Student: The target is a bacterial toxin, or possibly one domain of it: MYEWDEDKEARNRAKHRIGFSSVWQFEWDTAVYERDDRYDYGEERFRAFGYIGERPFCLVYTPRGENLRIISLRPMHEKEARRYGISKR

The starting binder is a nanobody: QVQLVESGGGLVQAGGSLRLSCAASGITGPPAVMAWYRQDPGKQRALVARIDLGGYTKYDDSVKGRFTISRDNAKNTVHLQMNSLKPEDTAVYYCNALDPVTIERYWGQGTQVTVSS

Backbone model:
């Protein structure tokens, strides 16, 4: 199951022009994963780089019991796409 | 330590049904993907069906309409309901899970399905 904070969803939509509900179409099976250690968040955070439809996205999440908590969702930057070998399709 | 334990395999006559189950233990948080693969002698394992955490499913074309994958997230268990079985479905079936926290794919030991004509 997915969960998220509504205030974070609103900020994500304002910044990236996409709502968290798009995560229901995120393709986990072909995604590239890494631990997100860019900061000390006070919890473990993870990044998945994968497709929603034909577009590559970066999904940040953390586990919460039986749920994955969605932290942010955005289109991948061009240099990320080159770095992780995920082409637009 | 993560363990995947399959059950429900066996011998069944063509046209019959089996229900495979796989329970995951030692996983931190819910698996992002749970799947069933099959292996024929001398070949690589091939996807039969998968289901992700959001409930999105994918099936190999040869089983579409006959097999149904489902998951119970409270028990970290995945099921494969196999209906209208054919001799061509005979294979070893493996459970697979992707743990989005450890970023690892885990495999079960496999369960034999044998369909007699």
């Amino acid at each position: 199951m997915y969960e998220w904070d509504e205030d974070k969803e609103a900020r994500n939509r304002a910044k990236h022009r996409i709502g968290f509900s798009s995560v229901w179409q995120f393709e986990w099976d072909t995604a590239v994963y890494e631990r997100d250690d860019r900061y000390d968040y006070g919890e473990e955070r993870f990044r998945a780089f994968g497709y929603i439809g034909e577009r590559p996205f970066c999904l940040v999440y953390t586990p919460r019991g039986e749920n994955l908590r969605i932290i942010s969702l955005r289109p991948m930057h061009e240099k990320e796409a080159r770095r992780y070998g995920i082409s637009k399709r | 330590q993560v363990q995947l334990v399959e059950s429900g395999g066996g011998l069944v006559q063509a046209g019959g049904s089996l229900r495979l189950s796989c329970a995951a233990s030692g996983i931190t948080g819910p698996p992002a993907v749970m799947a069933w693969y099959r292996q024929d002698p001398g070949k690589q394992r091939a996807l039969v069906a998968r289901i992700d955490l959001g409930g999105y499913t994918k099936y190999d074309d040869s089983v579409k309409g006959r097999f149904t994958i489902s998951r119970d997230n409270a028990k970290n268990t995945v099921h494969l309901q196999m209906n209208s079985l054919k001799p061509e479905d005979t294979a070893v079936y493996y459970c697979n899970a992707l743990d989005p926290v450890t970023i690892e794919r885990y495999w079960g030991q496999g369960t034999q399905v044998t369909v007699s004509s």

How does it sit on the toxin?

Tutor: All structures and binding effects here are computed rather than measured, so they may be mistaken. Numbering runs sequentially along each chain, with no antibody scheme.

All three binding loops take part. In CDR1, P30 lies against the target's E66, N67 and L68, while A32 and V33 meet its W28. In CDR2, R50 forms a salt bridge with target D29, D52 touches target W28, and L53 touches target L68. CDR3 lays L98, P100, V101 and I103 across target strands carrying Y33, F46, Y61 and P63, and its R105 also pairs with D29.

Student: The first step is I103F, where the binder's isoleucine rests on target Y33 and E34. Is the variant predicted to hold on as well as before?

Tutor: Yes, and even better, so it becomes the baseline, the design that further mutations build on. F103 keeps both contacts and also reaches target F46. A flat ring may suit this aromatic patch better than a branched chain, though the added contact need not be the cause.

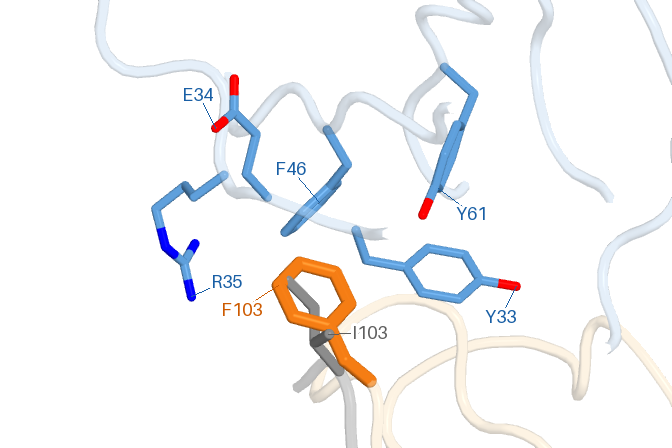
I103F beside target Y33, E34 and F46, with the old side chain gray, the new one orange and target residues blue. These views use one predicted model apiece and draw its polar contacts as dashes; the text counts only contacts that most of the models share.

Student: F103 now touches target Y33, E34 and F46. Does F103V weaken or strengthen the modelled grip?

Tutor: It weakens it, so F103 stays. The variant cannot be placed reliably, which leaves no contacts to interpret. Valine branches near the backbone as isoleucine does, and that shape may fit poorly here.

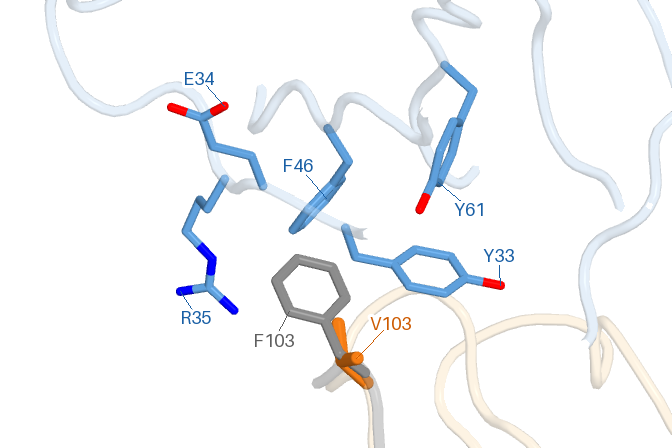
F103V beside target Y33, E34 and F46.

Student: In CDR2, L53 leans on target L68. Can I order L53F without worrying about losing binding?

Tutor: Yes, predicted binding improves greatly, and L53F joins the baseline. The ring keeps L68 and adds target M1, Y2 and N67, although binder P30 loses N67 and binder P100 loses L68. Bridging the target's N-terminus and the strand around L68 probably outweighs those losses.

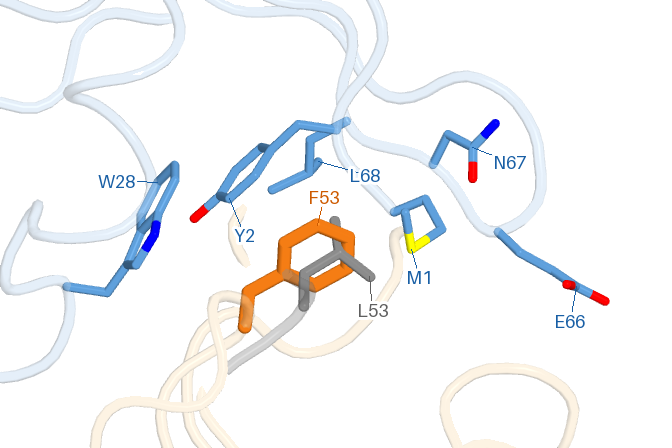
L53F beside target M1, Y2, N67 and L68.

Student: L98 in CDR3 sits against target Y33. Is L98W predicted to bind better, worse or the same as the baseline?

Tutor: Far worse, and no convincing bound arrangement emerges. Tryptophan's double ring may be too bulky for the space beside Y33.

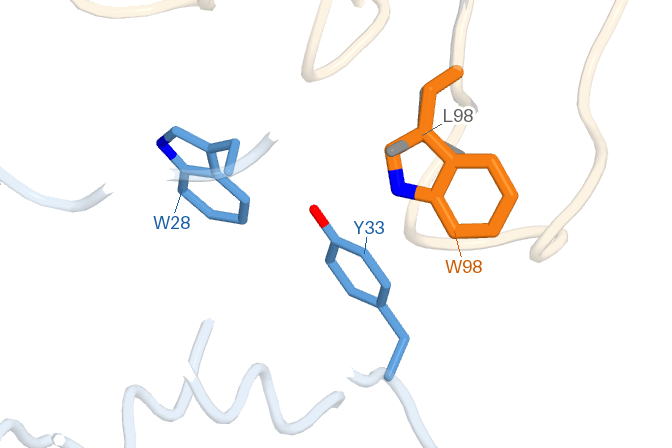
L98W laid onto the earlier design's pose, beside target W28 and Y33.

Student: G54 in CDR2 only grazes target Y2 and W24. Is G54A expected to hold on as well as the baseline?

Tutor: No, much less well, and its placement is uncertain. Such faint contacts don't explain so large a drop, though a purely nonpolar addition may be unwelcome here.

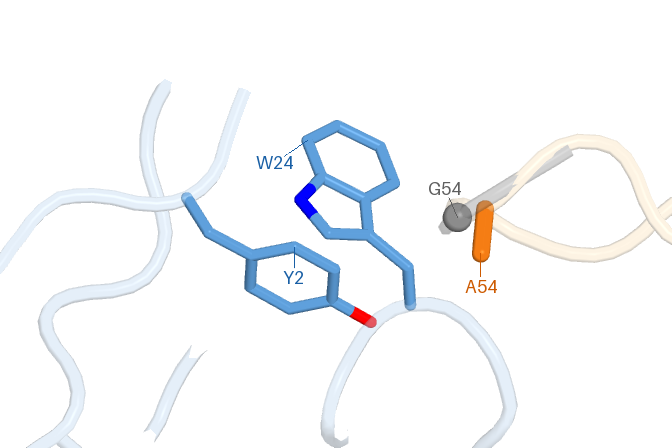
G54A beside target Y2 and W24.

Student: V101 in CDR3 nestles against target F46 and P63. Does V101M loosen or tighten the predicted grip?

Tutor: It loosens it. Methionine touches the same residues, so the contacts don't show why. A long, flexible chain may cost more to hold still while gaining no new partner.

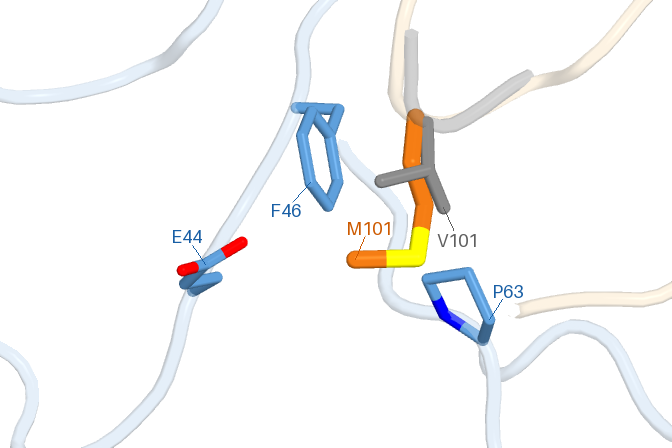
V101M beside target E44, F46 and P63.

Student: The binder's F53 spans target M1, Y2, N67 and L68. Could I order F53R without risking binding?

Tutor: No, binding is predicted to fall sharply, and the variant finds no dependable position. Arginine likely gives up the ring's packing while bringing a charge into a largely nonpolar patch.

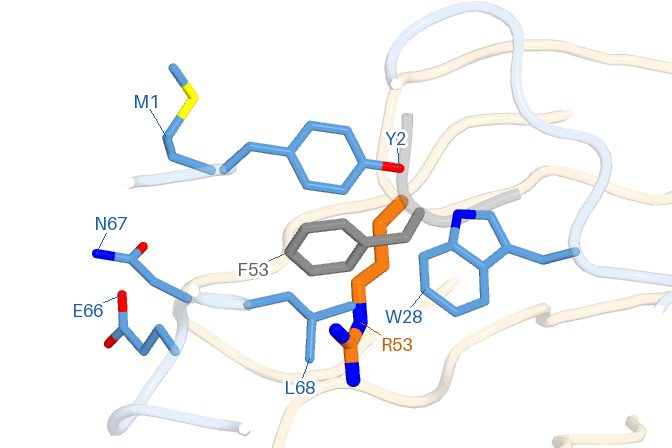
F53R laid onto the earlier design's pose, beside target M1, Y2, N67 and L68.

Student: Binder F103 lies on target Y33, E34 and F46. Is F103M predicted to be better, worse or the same as the baseline?

Tutor: Far worse, with no trustworthy placement. Methionine is hydrophobic too, so that property alone seems insufficient here.

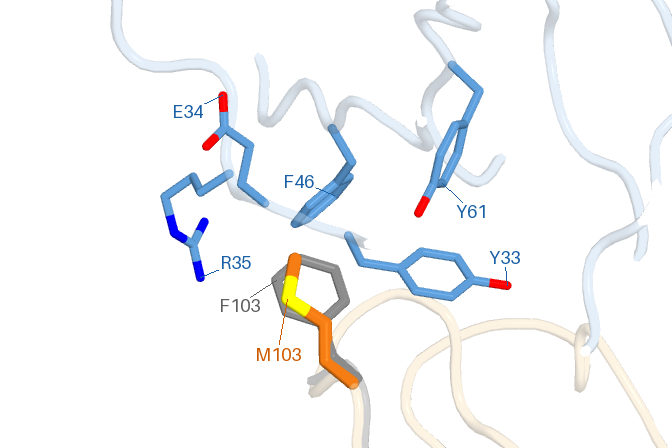
F103M beside target Y33, E34 and F46.

Student: D52 in CDR2 touches target W28. Is the D52E variant computed to hold on as well as before?

Tutor: Yes, and better still, so the baseline now carries D52E along with L53F and I103F. E52 keeps W28, adds target E27, and hydrogen-bonds to the target backbone at W28 and D29. The charge is unchanged, so the extra methylene probably supplies the reach for those bonds.

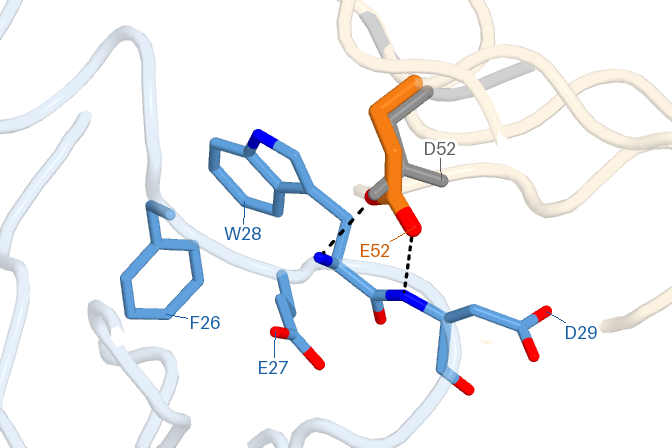
D52E beside target E27, W28 and D29.

Student: Binder L98 still rests on target Y33. Does L98P weaken or strengthen the predicted grip?

Tutor: It weakens it greatly, and how the variant would sit is unclear. Proline shortens the side chain and restricts the backbone, which may distort CDR3.

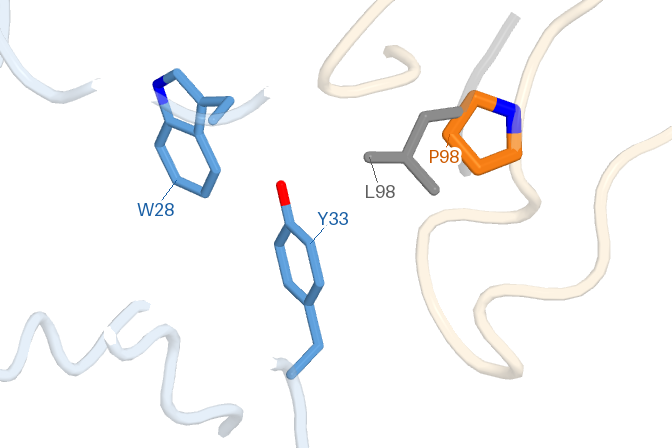
L98P beside target W28 and Y33.

Student: F103L replaces the binder's ring against target Y33, E34 and F46. Can I order it and expect to keep binding?

Tutor: No, predicted binding drops steeply, and no reliable complex results. Leucine's forked end may sit awkwardly where a flat ring fits.

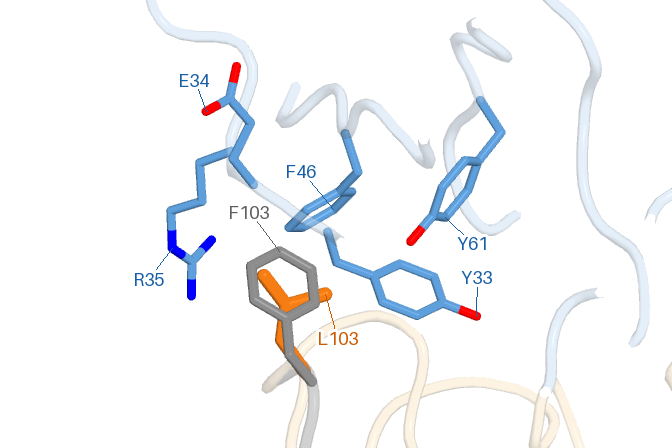
F103L beside target Y33, E34 and F46.

Student: Binder G54 just brushes target Y2 and W24. Is G54V better, worse or the same for computed binding?

Tutor: Far worse. Valine does pack against both residues, so more contact is no guarantee of improvement. Its nonpolar bulk may strain the loop or crowd polar groups.

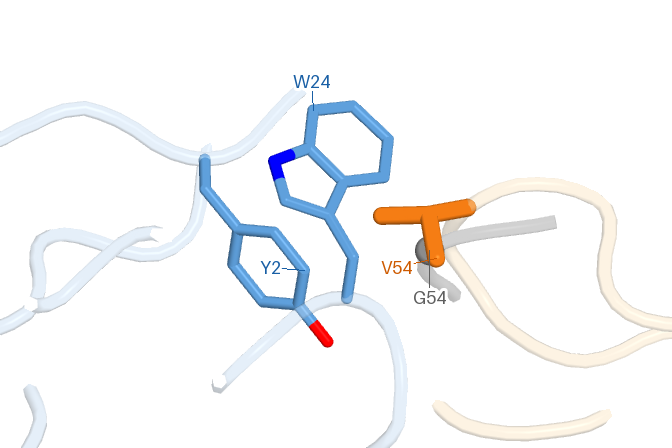
G54V beside target Y2 and W24.

Student: G54S changes that same glycine, in light contact with target Y2 and W24. Is this variant predicted to hold on as well as before?

Tutor: Yes, about as well, and the baseline keeps glycine. Serine hydrogen-bonds to target Y2 and rests on W24. That bond may repay the cost of adding a side chain, which alanine and valine cannot do.

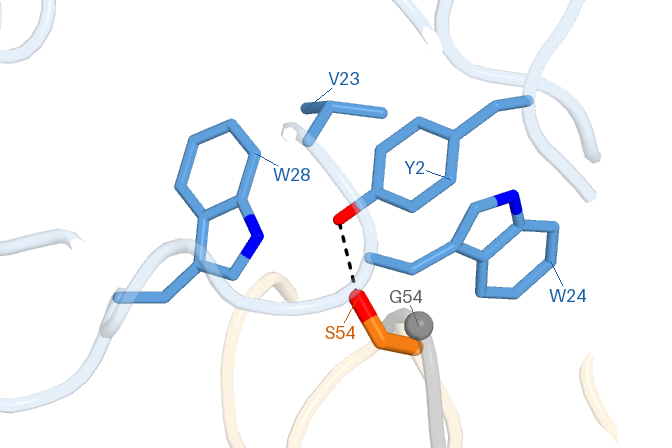
G54S beside target Y2 and W24.

Student: F103G removes the binder side chain that meets target Y33, E34 and F46. Does it weaken or strengthen the modelled grip?

Tutor: Neither, it is essentially unchanged, and F103 stays in the baseline. Glycine only skims Y33, so the contacts don't explain this. The ring appears dispensable, and an ill-fitting side chain may cost more than having none.

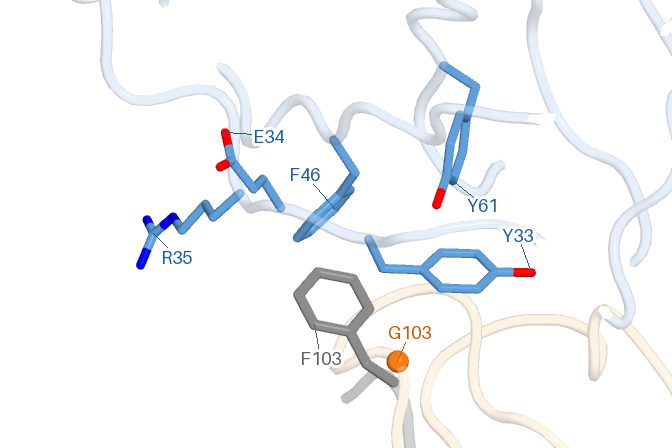
F103G beside target Y33, E34 and F46.

Student: Binder V101 contacts target F46 and P63. Can I order V101I without fear of losing binding?

Tutor: No, binding is expected to drop. Isoleucine keeps the same partners, as methionine does. Both are larger than valine, which suggests the space is already well filled.

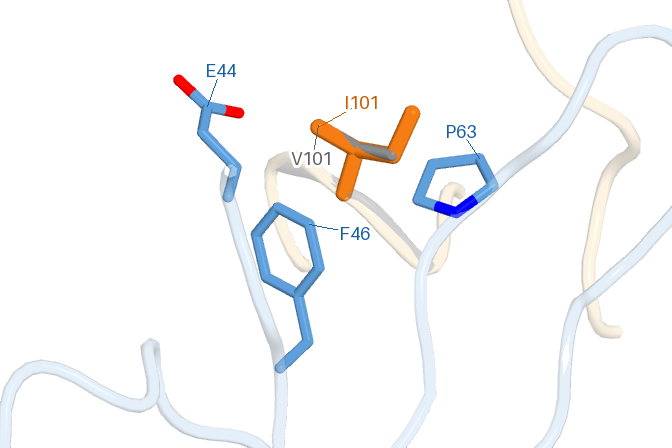
V101I beside target E44, F46 and P63.

Student: Binder E52 touches target E27 and W28 and bonds to the backbone of W28 and D29. Is E52R predicted to bind better, worse or the same as the baseline?

Tutor: Worse. Arginine keeps E27 and gains a salt bridge to D29, but the backbone bonds and W28 contact go, and binder R105 loses its own bridge to D29. The arginines probably compete for that carboxylate.

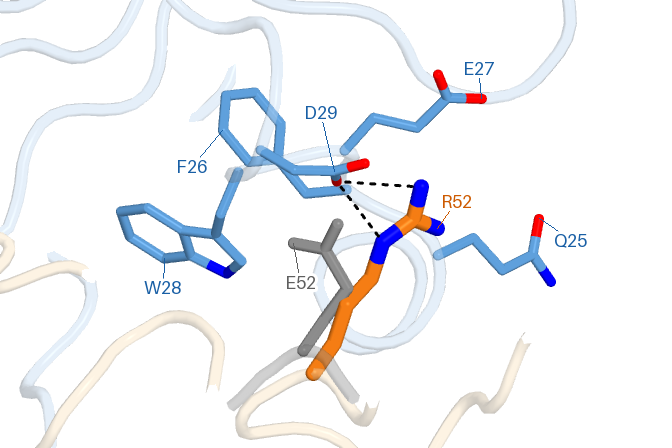
E52R beside target E27, W28 and D29.

Student: P30 in CDR1 lies against target E66 and L68. Does P30V hold on as well in the prediction?

Tutor: No, it holds on less well. Valine keeps E66 but loses L68. Proline's ring may hold the loop in a shape that reaches both.

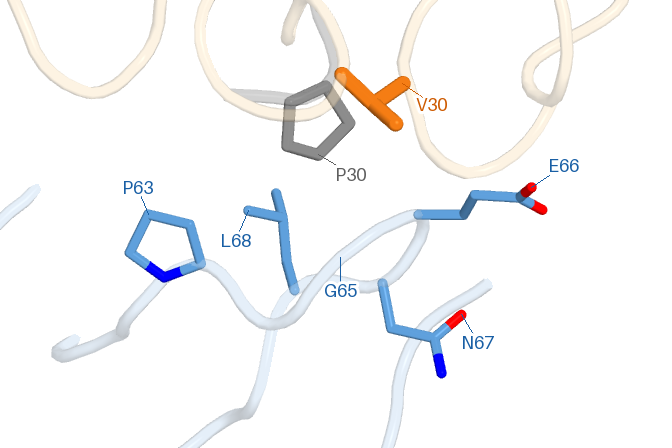
P30V beside target E66, N67 and L68.

Student: Binder R50, in CDR2, presses against target D29 and forms a salt bridge with it. Does R50Y loosen or tighten the expected grip?

Tutor: It loosens it greatly. Tyrosine still touches D29 but has no positive charge, so the lost salt bridge is the likely cause.

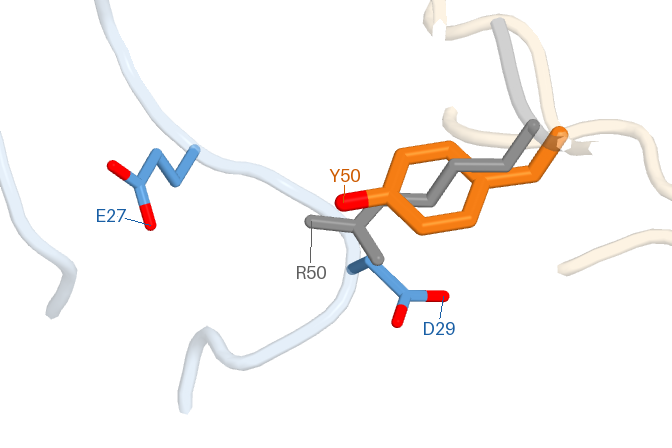
R50Y beside target E27 and D29.

Student: Which design comes out best overall?

Tutor: The one combining D52E, L53F and I103F: QVQLVESGGGLVQAGGSLRLSCAASGITGPPAVMAWYRQDPGKQRALVARIEFGGYTKYDDSVKGRFTISRDNAKNTVHLQMNSLKPEDTAVYYCNALDPVTFERYWGQGTQVTVSS

It is predicted to bind far better than the starting design, with moderate confidence in the modelled interface.

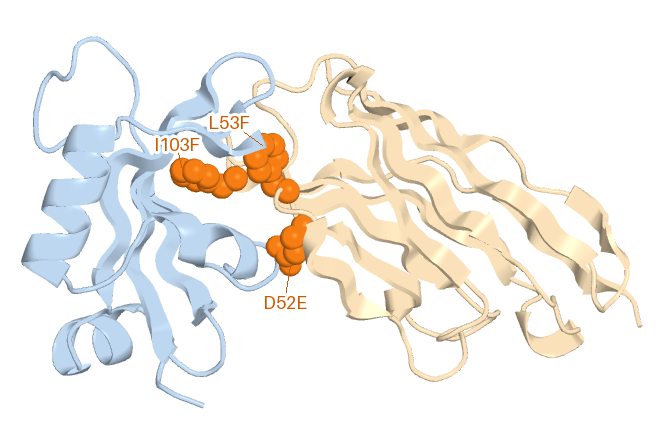
The whole final complex, with the target pale blue, the binder pale orange and the side chains changed by D52E, L53F and I103F as orange spheres.

Student: What does this target want from a binder?

Tutor: The predictions favor an aromatic ring at binder position 53, spanning target M1, Y2, N67 and L68. At the target's W28 and D29 loop, they favor glutamate at 52 to reach the backbone, with binder R50 and R105 pairing with D29. Over the strands, they favor L98 on target Y33 and a compact V101 on target F46 and P63, while binder P100 keeps its backbone bond to target Y61. Proline suits position 30. Phenylalanine does well at 103, although glycine roughly matches it, and 54 accepts glycine or serine.

They argue against arginine at 52 or 53, tyrosine at 50, valine at 30, tryptophan or proline at 98, and larger side chains at 101. They also disfavor alanine or valine at 54 and aliphatic side chains at 103. Shape and well-placed polar groups seem to matter more here than added hydrophobic bulk.